# Substitutions in a minibinder against an EthD domain-containing protein

How does a binder grip a surface where charged and oily side chains sit side by side? Covering the nonpolar groups is usually favourable, but any charge stripped of water along the way needs a new partner. A mostly helical, glutamate-rich site on the EthD domain-containing protein of *Shimazuella alba* poses this problem for a 92-residue minibinder.

Target sequence: MIKSVIIYKNVENSDAFKQFYLHEILPRVKNITGIIGINITNILQQIREDVIPSIRGVQFIIELYFESEQTMNEVAHTFECQELMTIMKNEAPGEVTSLLGRQNTYTNSRQKFLYAPRWDNE

Starting binder: MNLEEFEEILKALSKFKKKIYAIILGQVLEQAIKAKENKEPFDIEEFEKALLNHIEIVRESLEYYGLDEEKFEKFKELNLAFLELLKEYVKE

Predicted structure:
């Protein structure tokens, strides 16, 4: 599984970011064939002071999931995805960066974890 | 080509609260111009689908976008005018 990881830091207005996610990101993701899922992580606190200063102030992490690298490359050339990426990069409050990753998941056979994109039970 | 008409529509769209969409349409125009110069296809049907989806997303969240019904109809009219001009340009 391939994922795009978009990291937002120093977000001045957290409530404005949540509205941005709900009104601009989520509706567009739902319309893009080839994006098979979305997660948002709201960082509660930094547990340790790290020697990596660039992660200070990270507040939101958005993850977009794709079945394969080929699917991601095909989706990336669509107008809807270009629109979404432009919005996510340029209209977000705060600083933004992104990473591309390959996800390998190990699941304990006695427990299954359910990942659900949600914000206050939507 | 009627670059002035495109520019007037984009100028009108830039007066709305979310100016990024006028910028996005300008980038699409540049893509269409480059495709024609390079004799490459431009997927006007995919763009039309994306634009209609954008209009519907805005309609579902008028307050967030700073629009009432009257302003939304103007916003929609400008986006559709851009689409029709782009369709004509791509056919040339």
């Amino acid at each position: 599984m391939i994922k795009s990881v978009i990291i937002y830091k120093n977000v001045e207005n957290s409530d404005a970011f949540k509205q941005f996610y709900l009104h601009e990101i989520l509706p567009r993701v739902k319309n893009i064939t080839g994006i098979i899922g979305i997660n948002i992580t709201n960082i509660l606190q930094q547990i340790r002071e790290d020697v990596i200063p660039s992660i200070r102030g990270v507040q939101f992490i958005i993850e977009l999931y794709f079945e394969s690298e080929q699917t991601m490359n095909e989706v990336a050339h669509t107008f809807e995805c270009q629109e979404l990426m432009t919005i996510m990069k340029n209209e977000a409050p705060g600083e933004v960066t992104s990473l591309l990753g390959r996800q390998n998941t190990y699941t304990n056979s006695r427990q299954k974890f359910l990942y659900a994109p949600r914000w206050d039970n939507e | 080509m009627n670059l002035e008409e495109f520019e007037e529509i984009l100028k009108a769209l830039s007066k709305f609260k979310k100016k990024i969409y006028a910028i996005i349409l300008g980038q699409v125009l540049e893509q269409a111009i480059k495709a024609k110069e390079n004799k490459e296809p431009f997927d006007i049907e995919e763009f039309e689908k994306a634009l209609l989806n954008h209009i519907e997303i805005v309609r579902e969240s008028l307050e967030y976008y700073g629009l009432d019904e009257e302003k939304f109809e103007k916003f929609k009219e400008l986006n559709l005018a851009f689409l029709e001009l782009l369709k004509e340009y791509v056919k040339e």

All structures and binding outcomes here are computed predictions, not measurements. Each variant is made from, and compared with, the current lead, initially the starting binder.

## Y65R

Is predicted binding weaker or stronger with Y65R? Weaker. The binder's loop residue Tyr65 rests against target Glu24 and hydrogen-bonds to target Arg28. Arginine forms a salt bridge with that glutamate and bonds to the backbone of target His23, but brings its positive charge near Arg28. Repulsion and lost ring packing probably outweigh the gains.

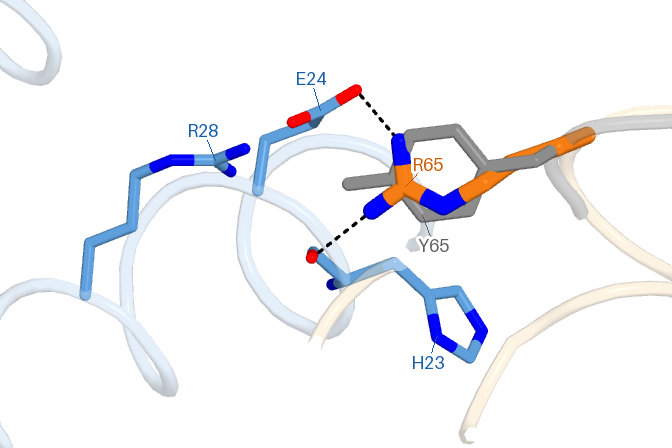
Y65R, with the old side chain in gray, the new one in orange, and target His23, Glu24 and Arg28 in blue. In every panel, a dashed line is a polar contact in that particular model; the text follows the consensus of the predictions, so the two can differ.

## H54Y

Does H54Y strengthen binding? No, binding is predicted to weaken. His54, in the binder's third helix, hydrogen-bonds to target Arg28, whereas tyrosine only leans against it. Binder Tyr21 also switches hydrogen-bond partners, from target Glu24 and Arg28 to Glu83. A bulky neutral ring may fit poorly among these charges.

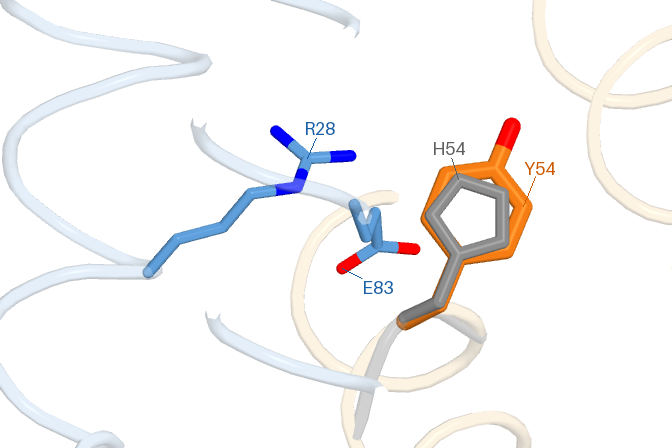
H54Y beside target Arg28 and Glu83.

## E46N

Is it true that E46N costs the binder some binding? No, it gains predicted binding. Glu46, in the binder's third helix, lies against target Thr78 and Phe79. Asparagine keeps those contacts and adds hydrogen bonds to the target's Phe79 backbone and Glu80. That glutamate also trades a hydrogen bond with binder Asn53 for a salt bridge with binder Lys49.

A neutral amide can donate hydrogen bonds, so it plausibly suits this acidic neighbourhood better than another negative charge. This variant becomes the current lead.

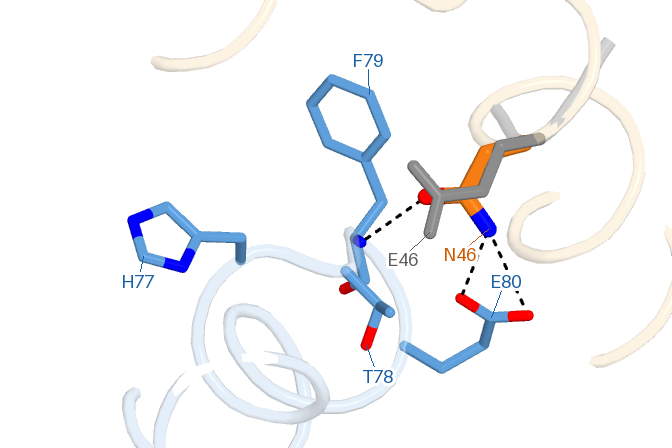
E46N with target Thr78, Phe79 and Glu80.

## D43L

What does D43L do to binding? It brings a large predicted reduction. The binder's loop residue Asp43 only grazes target Phe79, and leucine finds no lasting partner. Farther away, binder Tyr21 shifts from target Glu24 and Arg28 to Glu83. The local contacts do not explain so large a loss, though aspartate may help shape the loop.

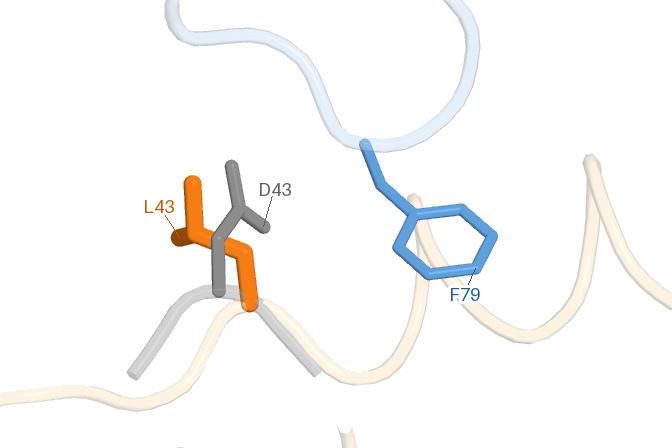
D43L near target Phe79.

## F47M

Is F47M favourable or unfavourable for binding? Unfavourable, as modelled. Phenylalanine and methionine both touch target Phe79 from the binder's third helix, so the contacts alone give no explanation. A rigid aromatic ring may meet the target's ring better than a flexible chain does.

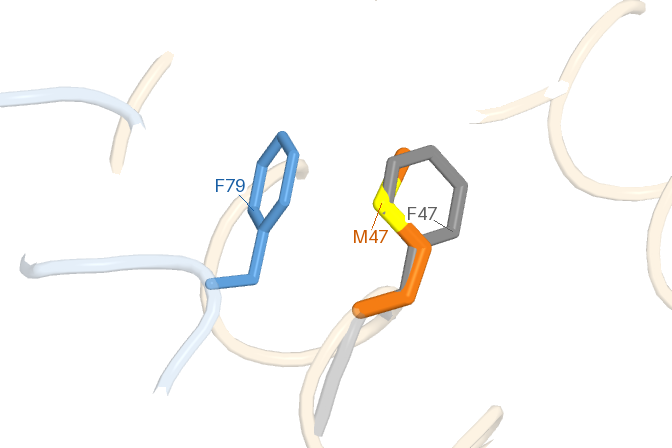
F47M beside target Phe79.

## Y65R alongside Asn46

Is the Y65R variant worse at binding than the current lead, now that both carry Asn46? Yes, it is predicted to be far worse. Binder Tyr65 here hydrogen-bonds to target Glu24 and Arg28. Arginine again engages the target's Glu24 and His23 backbone while approaching the like charge of Arg28. Binder Lys18 also loses its salt bridge to Glu24, suggesting that the new charge competes for an existing partner.

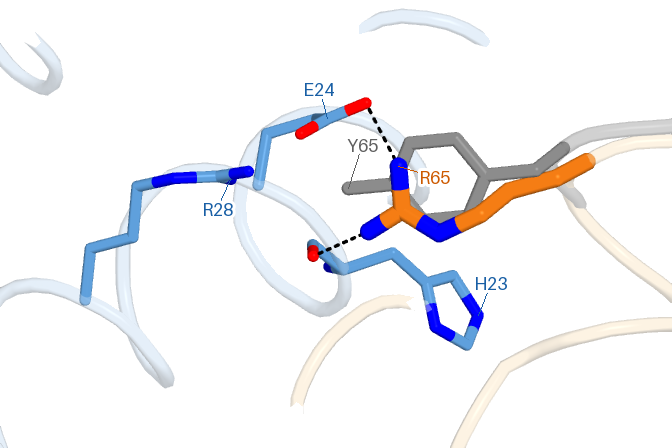
Y65R in the Asn46 binder, with target His23, Glu24 and Arg28.

## N46K

Is binding weaker or stronger with N46K? Much weaker, by prediction. Lysine still touches target Phe79, but gives up asparagine's hydrogen bonds and its contact with target Thr78. The salt bridge between binder Lys49 and target Glu80 disappears too. A positive charge near an acid is apparently no replacement for a short, well-placed amide.

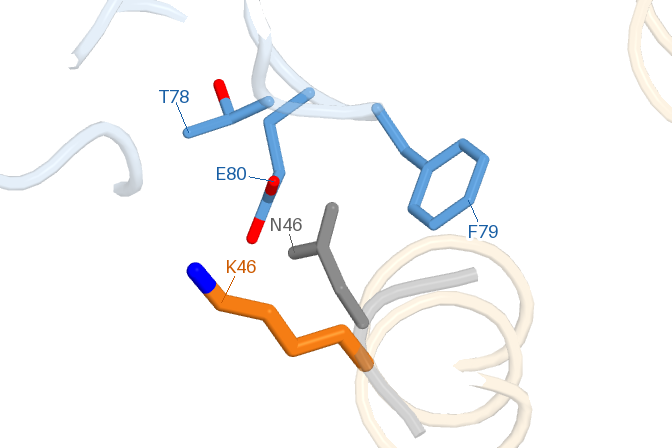
N46K with target Thr78, Phe79 and Glu80.

## N46M

Does N46M tighten the binder's hold? No, computed binding falls sharply. The variant cannot be placed reliably on the target, so its contacts are unknown. Methionine cannot reproduce asparagine's hydrogen bonds to target Phe79 and Glu80, which may account for the drop.

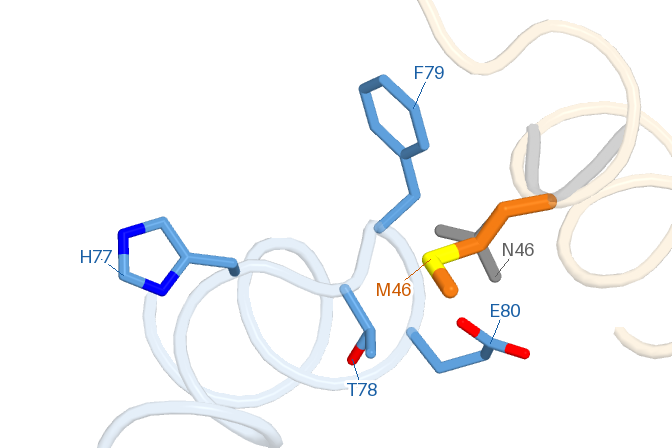
N46M overlaid on the current lead's pose, near target Thr78, Phe79 and Glu80.

## F47G

Is it true that F47G sacrifices some binding? Yes, a loss is predicted. With no side chain, glycine scarcely reaches target Phe79, and it may also loosen the binder's third helix. Together with the methionine variant, this suggests that the ring of binder Phe47 matters.

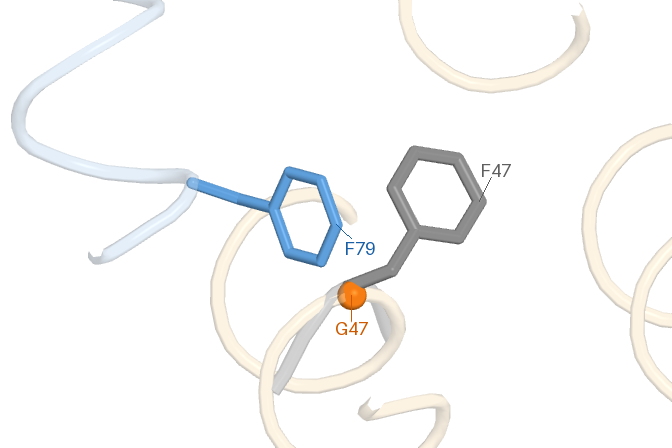
F47G beside target Phe79.

## I57M

What is the outcome of I57M? A steep reduction in predicted binding. Ile57, in the binder's third helix, sits against target Pro27 and Arg28, and so does methionine. However, binder Tyr21 loses target Arg28, and binder Ile24 moves from target Glu83 to Ile87. Isoleucine's compact, branched shape may seat the surrounding interface better.

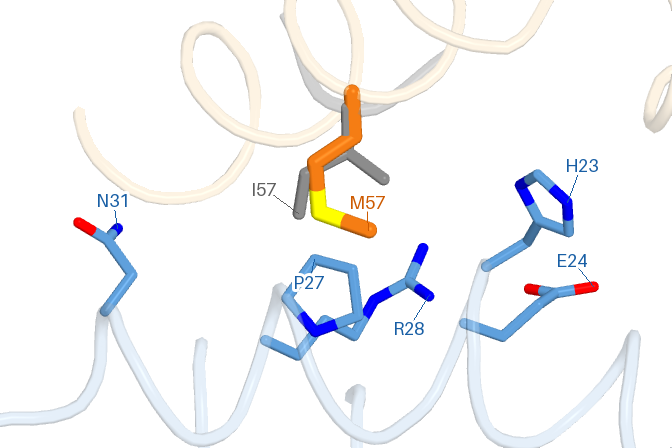
I57M with target Pro27, Arg28 and their neighbours.

## Y21F

Does Y21F help or harm binding? Neither; the prediction looks neutral. Tyr21, in the binder's second helix, hydrogen-bonds to target Glu24 and Arg28 and lies against Arg28 and Ile87. Phenylalanine retains only the Ile87 contact, while binder His54 gains a possibly compensating hydrogen bond to target Glu83. The hydroxyl seems dispensable, but the current lead keeps tyrosine.

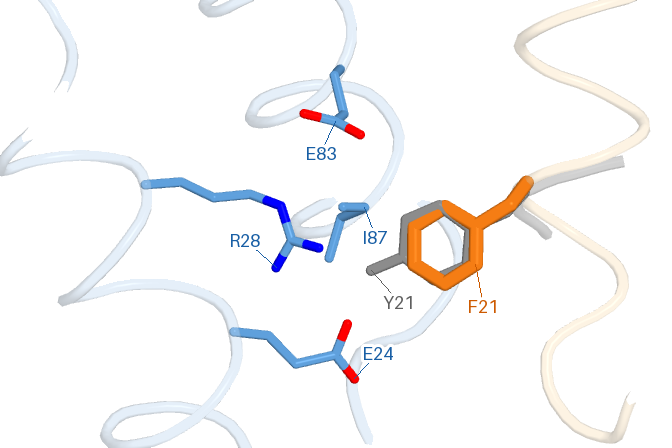
Y21F among target Glu24, Arg28, Glu83 and Ile87.

## I24T

Does the I24T variant bind worse than the current lead? Yes, far worse in the model. Ile24, in the binder's second helix, nestles against target Glu83 and Thr86. Threonine makes no stable contact, and binder Ile20 also parts from Thr86. Although still branched, threonine is probably too small and polar to fill the space.

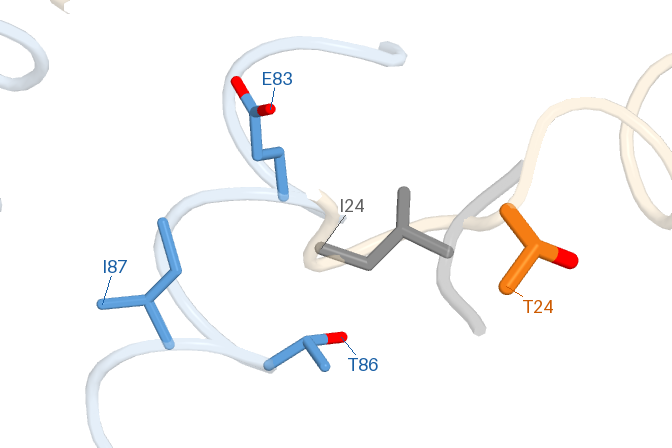
I24T near target Glu83, Thr86 and Ile87.

## I20R

Does I20R leave binding weaker or stronger? Much weaker, as computed. Ile20, also in the binder's second helix, contacts target Thr86 and Glu91. Arginine leaves Thr86 to lie along target Asn90 and Glu91, forming a salt bridge with the latter, while binder Ile24 loses target Glu83. The ion pair apparently cannot repay the lost packing.

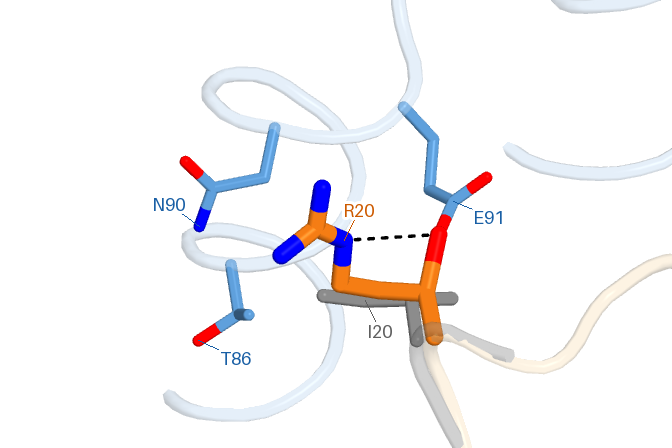
I20R with target Thr86, Asn90 and Glu91.

## I24N

Does I24N improve binding? No, it is expected to weaken binding greatly. Like threonine, asparagine fails to keep isoleucine's contacts with target Glu83 and Thr86, and binder Ile20 comes away from target Thr86 and Glu91. Both substitutions point to a need for nonpolar bulk, since even polar target residues have carbon atoms to cover.

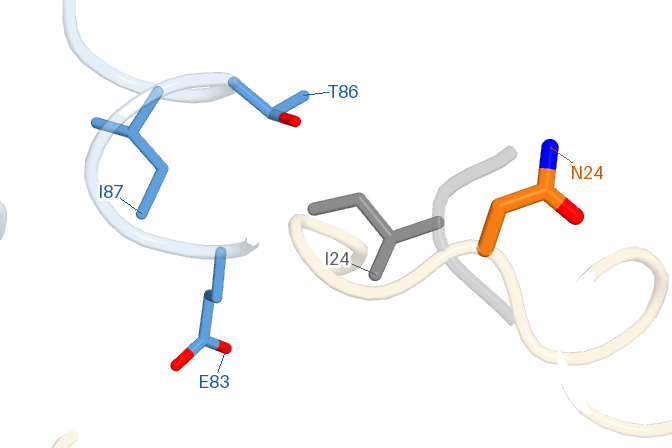
I24N near target Glu83, Thr86 and Ile87.

## Y21Q

Is it true that Y21Q gives up binding? No, predicted binding is about the same. Glutamine drops tyrosine's contacts and merely brushes target Glu83. Binder Ile20, Ile24 and Gln27 pick up target Asn90, Ile87 and Thr86, respectively. Neighbours may therefore compensate even for losing the ring. The substitution is not carried forward.

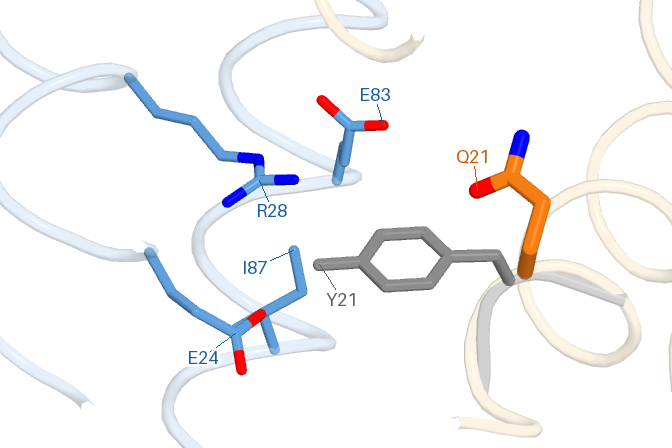
Y21Q among target Glu24, Arg28, Glu83 and Ile87.

## I57Q

How does binding respond to I57Q? With a large predicted drop. Glutamine still meets target Pro27 and Arg28 and adds a hydrogen bond to the backbone of target His23. Yet binder Tyr65 loses its bond to Arg28, and binder Ile24 again slips off target Glu83. As with methionine, a longer, flexible chain seems a poor match.

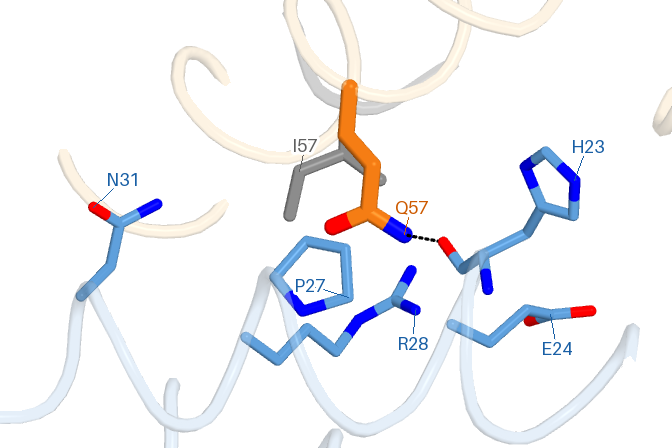
I57Q with target His23, Pro27 and Arg28.

## Q27N

Is Q27N favourable or unfavourable? Neither; modelled binding hardly shifts. Gln27, in the binder's second helix, has only glancing contact with target Thr86, and the shorter asparagine has no regular partner. Binder Ile24 loses target Glu83 here too, so that change alone is unlikely to explain the earlier drops. The current lead stays.

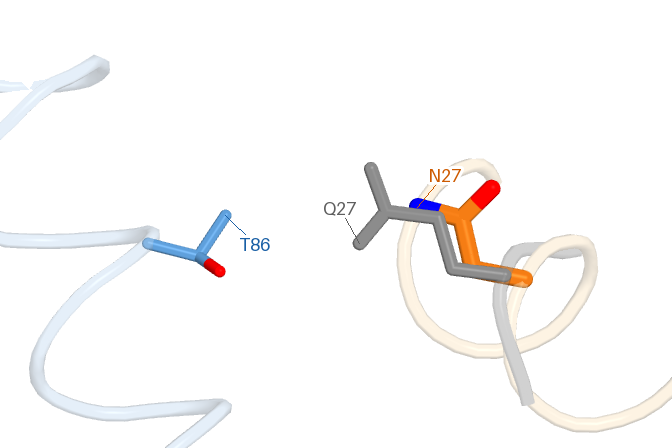
Q27N near target Thr86.

## H54R

Is the H54R variant worse at binding than the current lead? No, it is predicted to be better. Binder His54 hydrogen-bonds to target Arg28, whereas arginine lies against target Glu83 and forms a salt bridge with it. Its reach and charge, a combination that histidine and tyrosine lack, probably explain the gain, even though binder Tyr65 also loses its bond to Arg28. The substitution is kept.

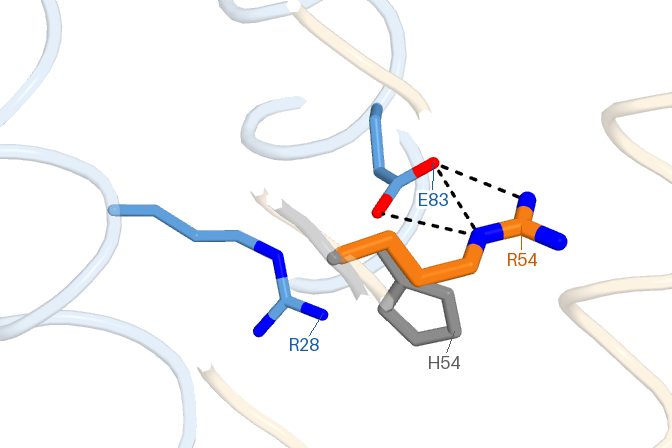
H54R beside target Arg28 and Glu83.

## E46N and H54R together

The best design overall carries E46N and H54R. Its interface is modelled with confidence, and its predicted binding is far better than that of the starting binder.

Final sequence: MNLEEFEEILKALSKFKKKIYAIILGQVLEQAIKAKENKEPFDIENFEKALLNRIEIVRESLEYYGLDEEKFEKFKELNLAFLELLKEYVKE

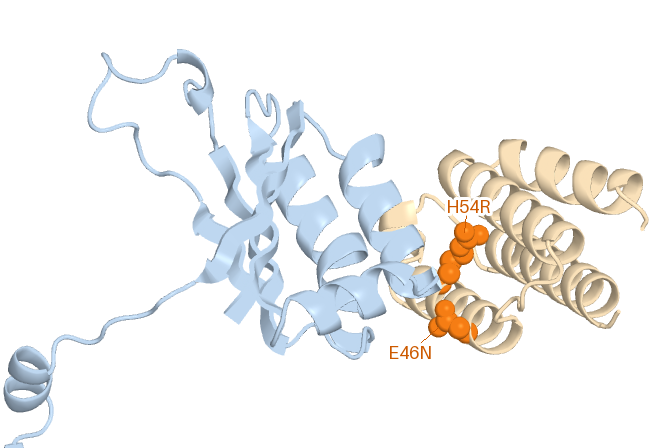
The final complex, with the target in pale blue, the binder in pale orange, and binder Asn46 and Arg54 as orange spheres.

## What this target wants from a binder

The predictions favour branched, nonpolar side chains at binder positions 20 and 24, against target Glu83, Thr86 and Glu91, and at position 57, against target Pro27 and Arg28. They prefer aromatic rings at binder positions 47 and 65, facing target Phe79 and Glu24, respectively.

The predicted gains come from well-placed polar groups: a short amide at binder position 46 for the target's Phe79 backbone and Glu80, and arginine at position 54 for target Glu83. Binder positions 21 and 27 tolerate the substitutions tried, while Asp43 is preferred to leucine despite scant contact.

On the binder, the predictions argue against long side chains at 46 or 57, small polar ones at 24, tyrosine at 54, and arginine at 20 or 65, where a new salt bridge comes at the expense of existing packing.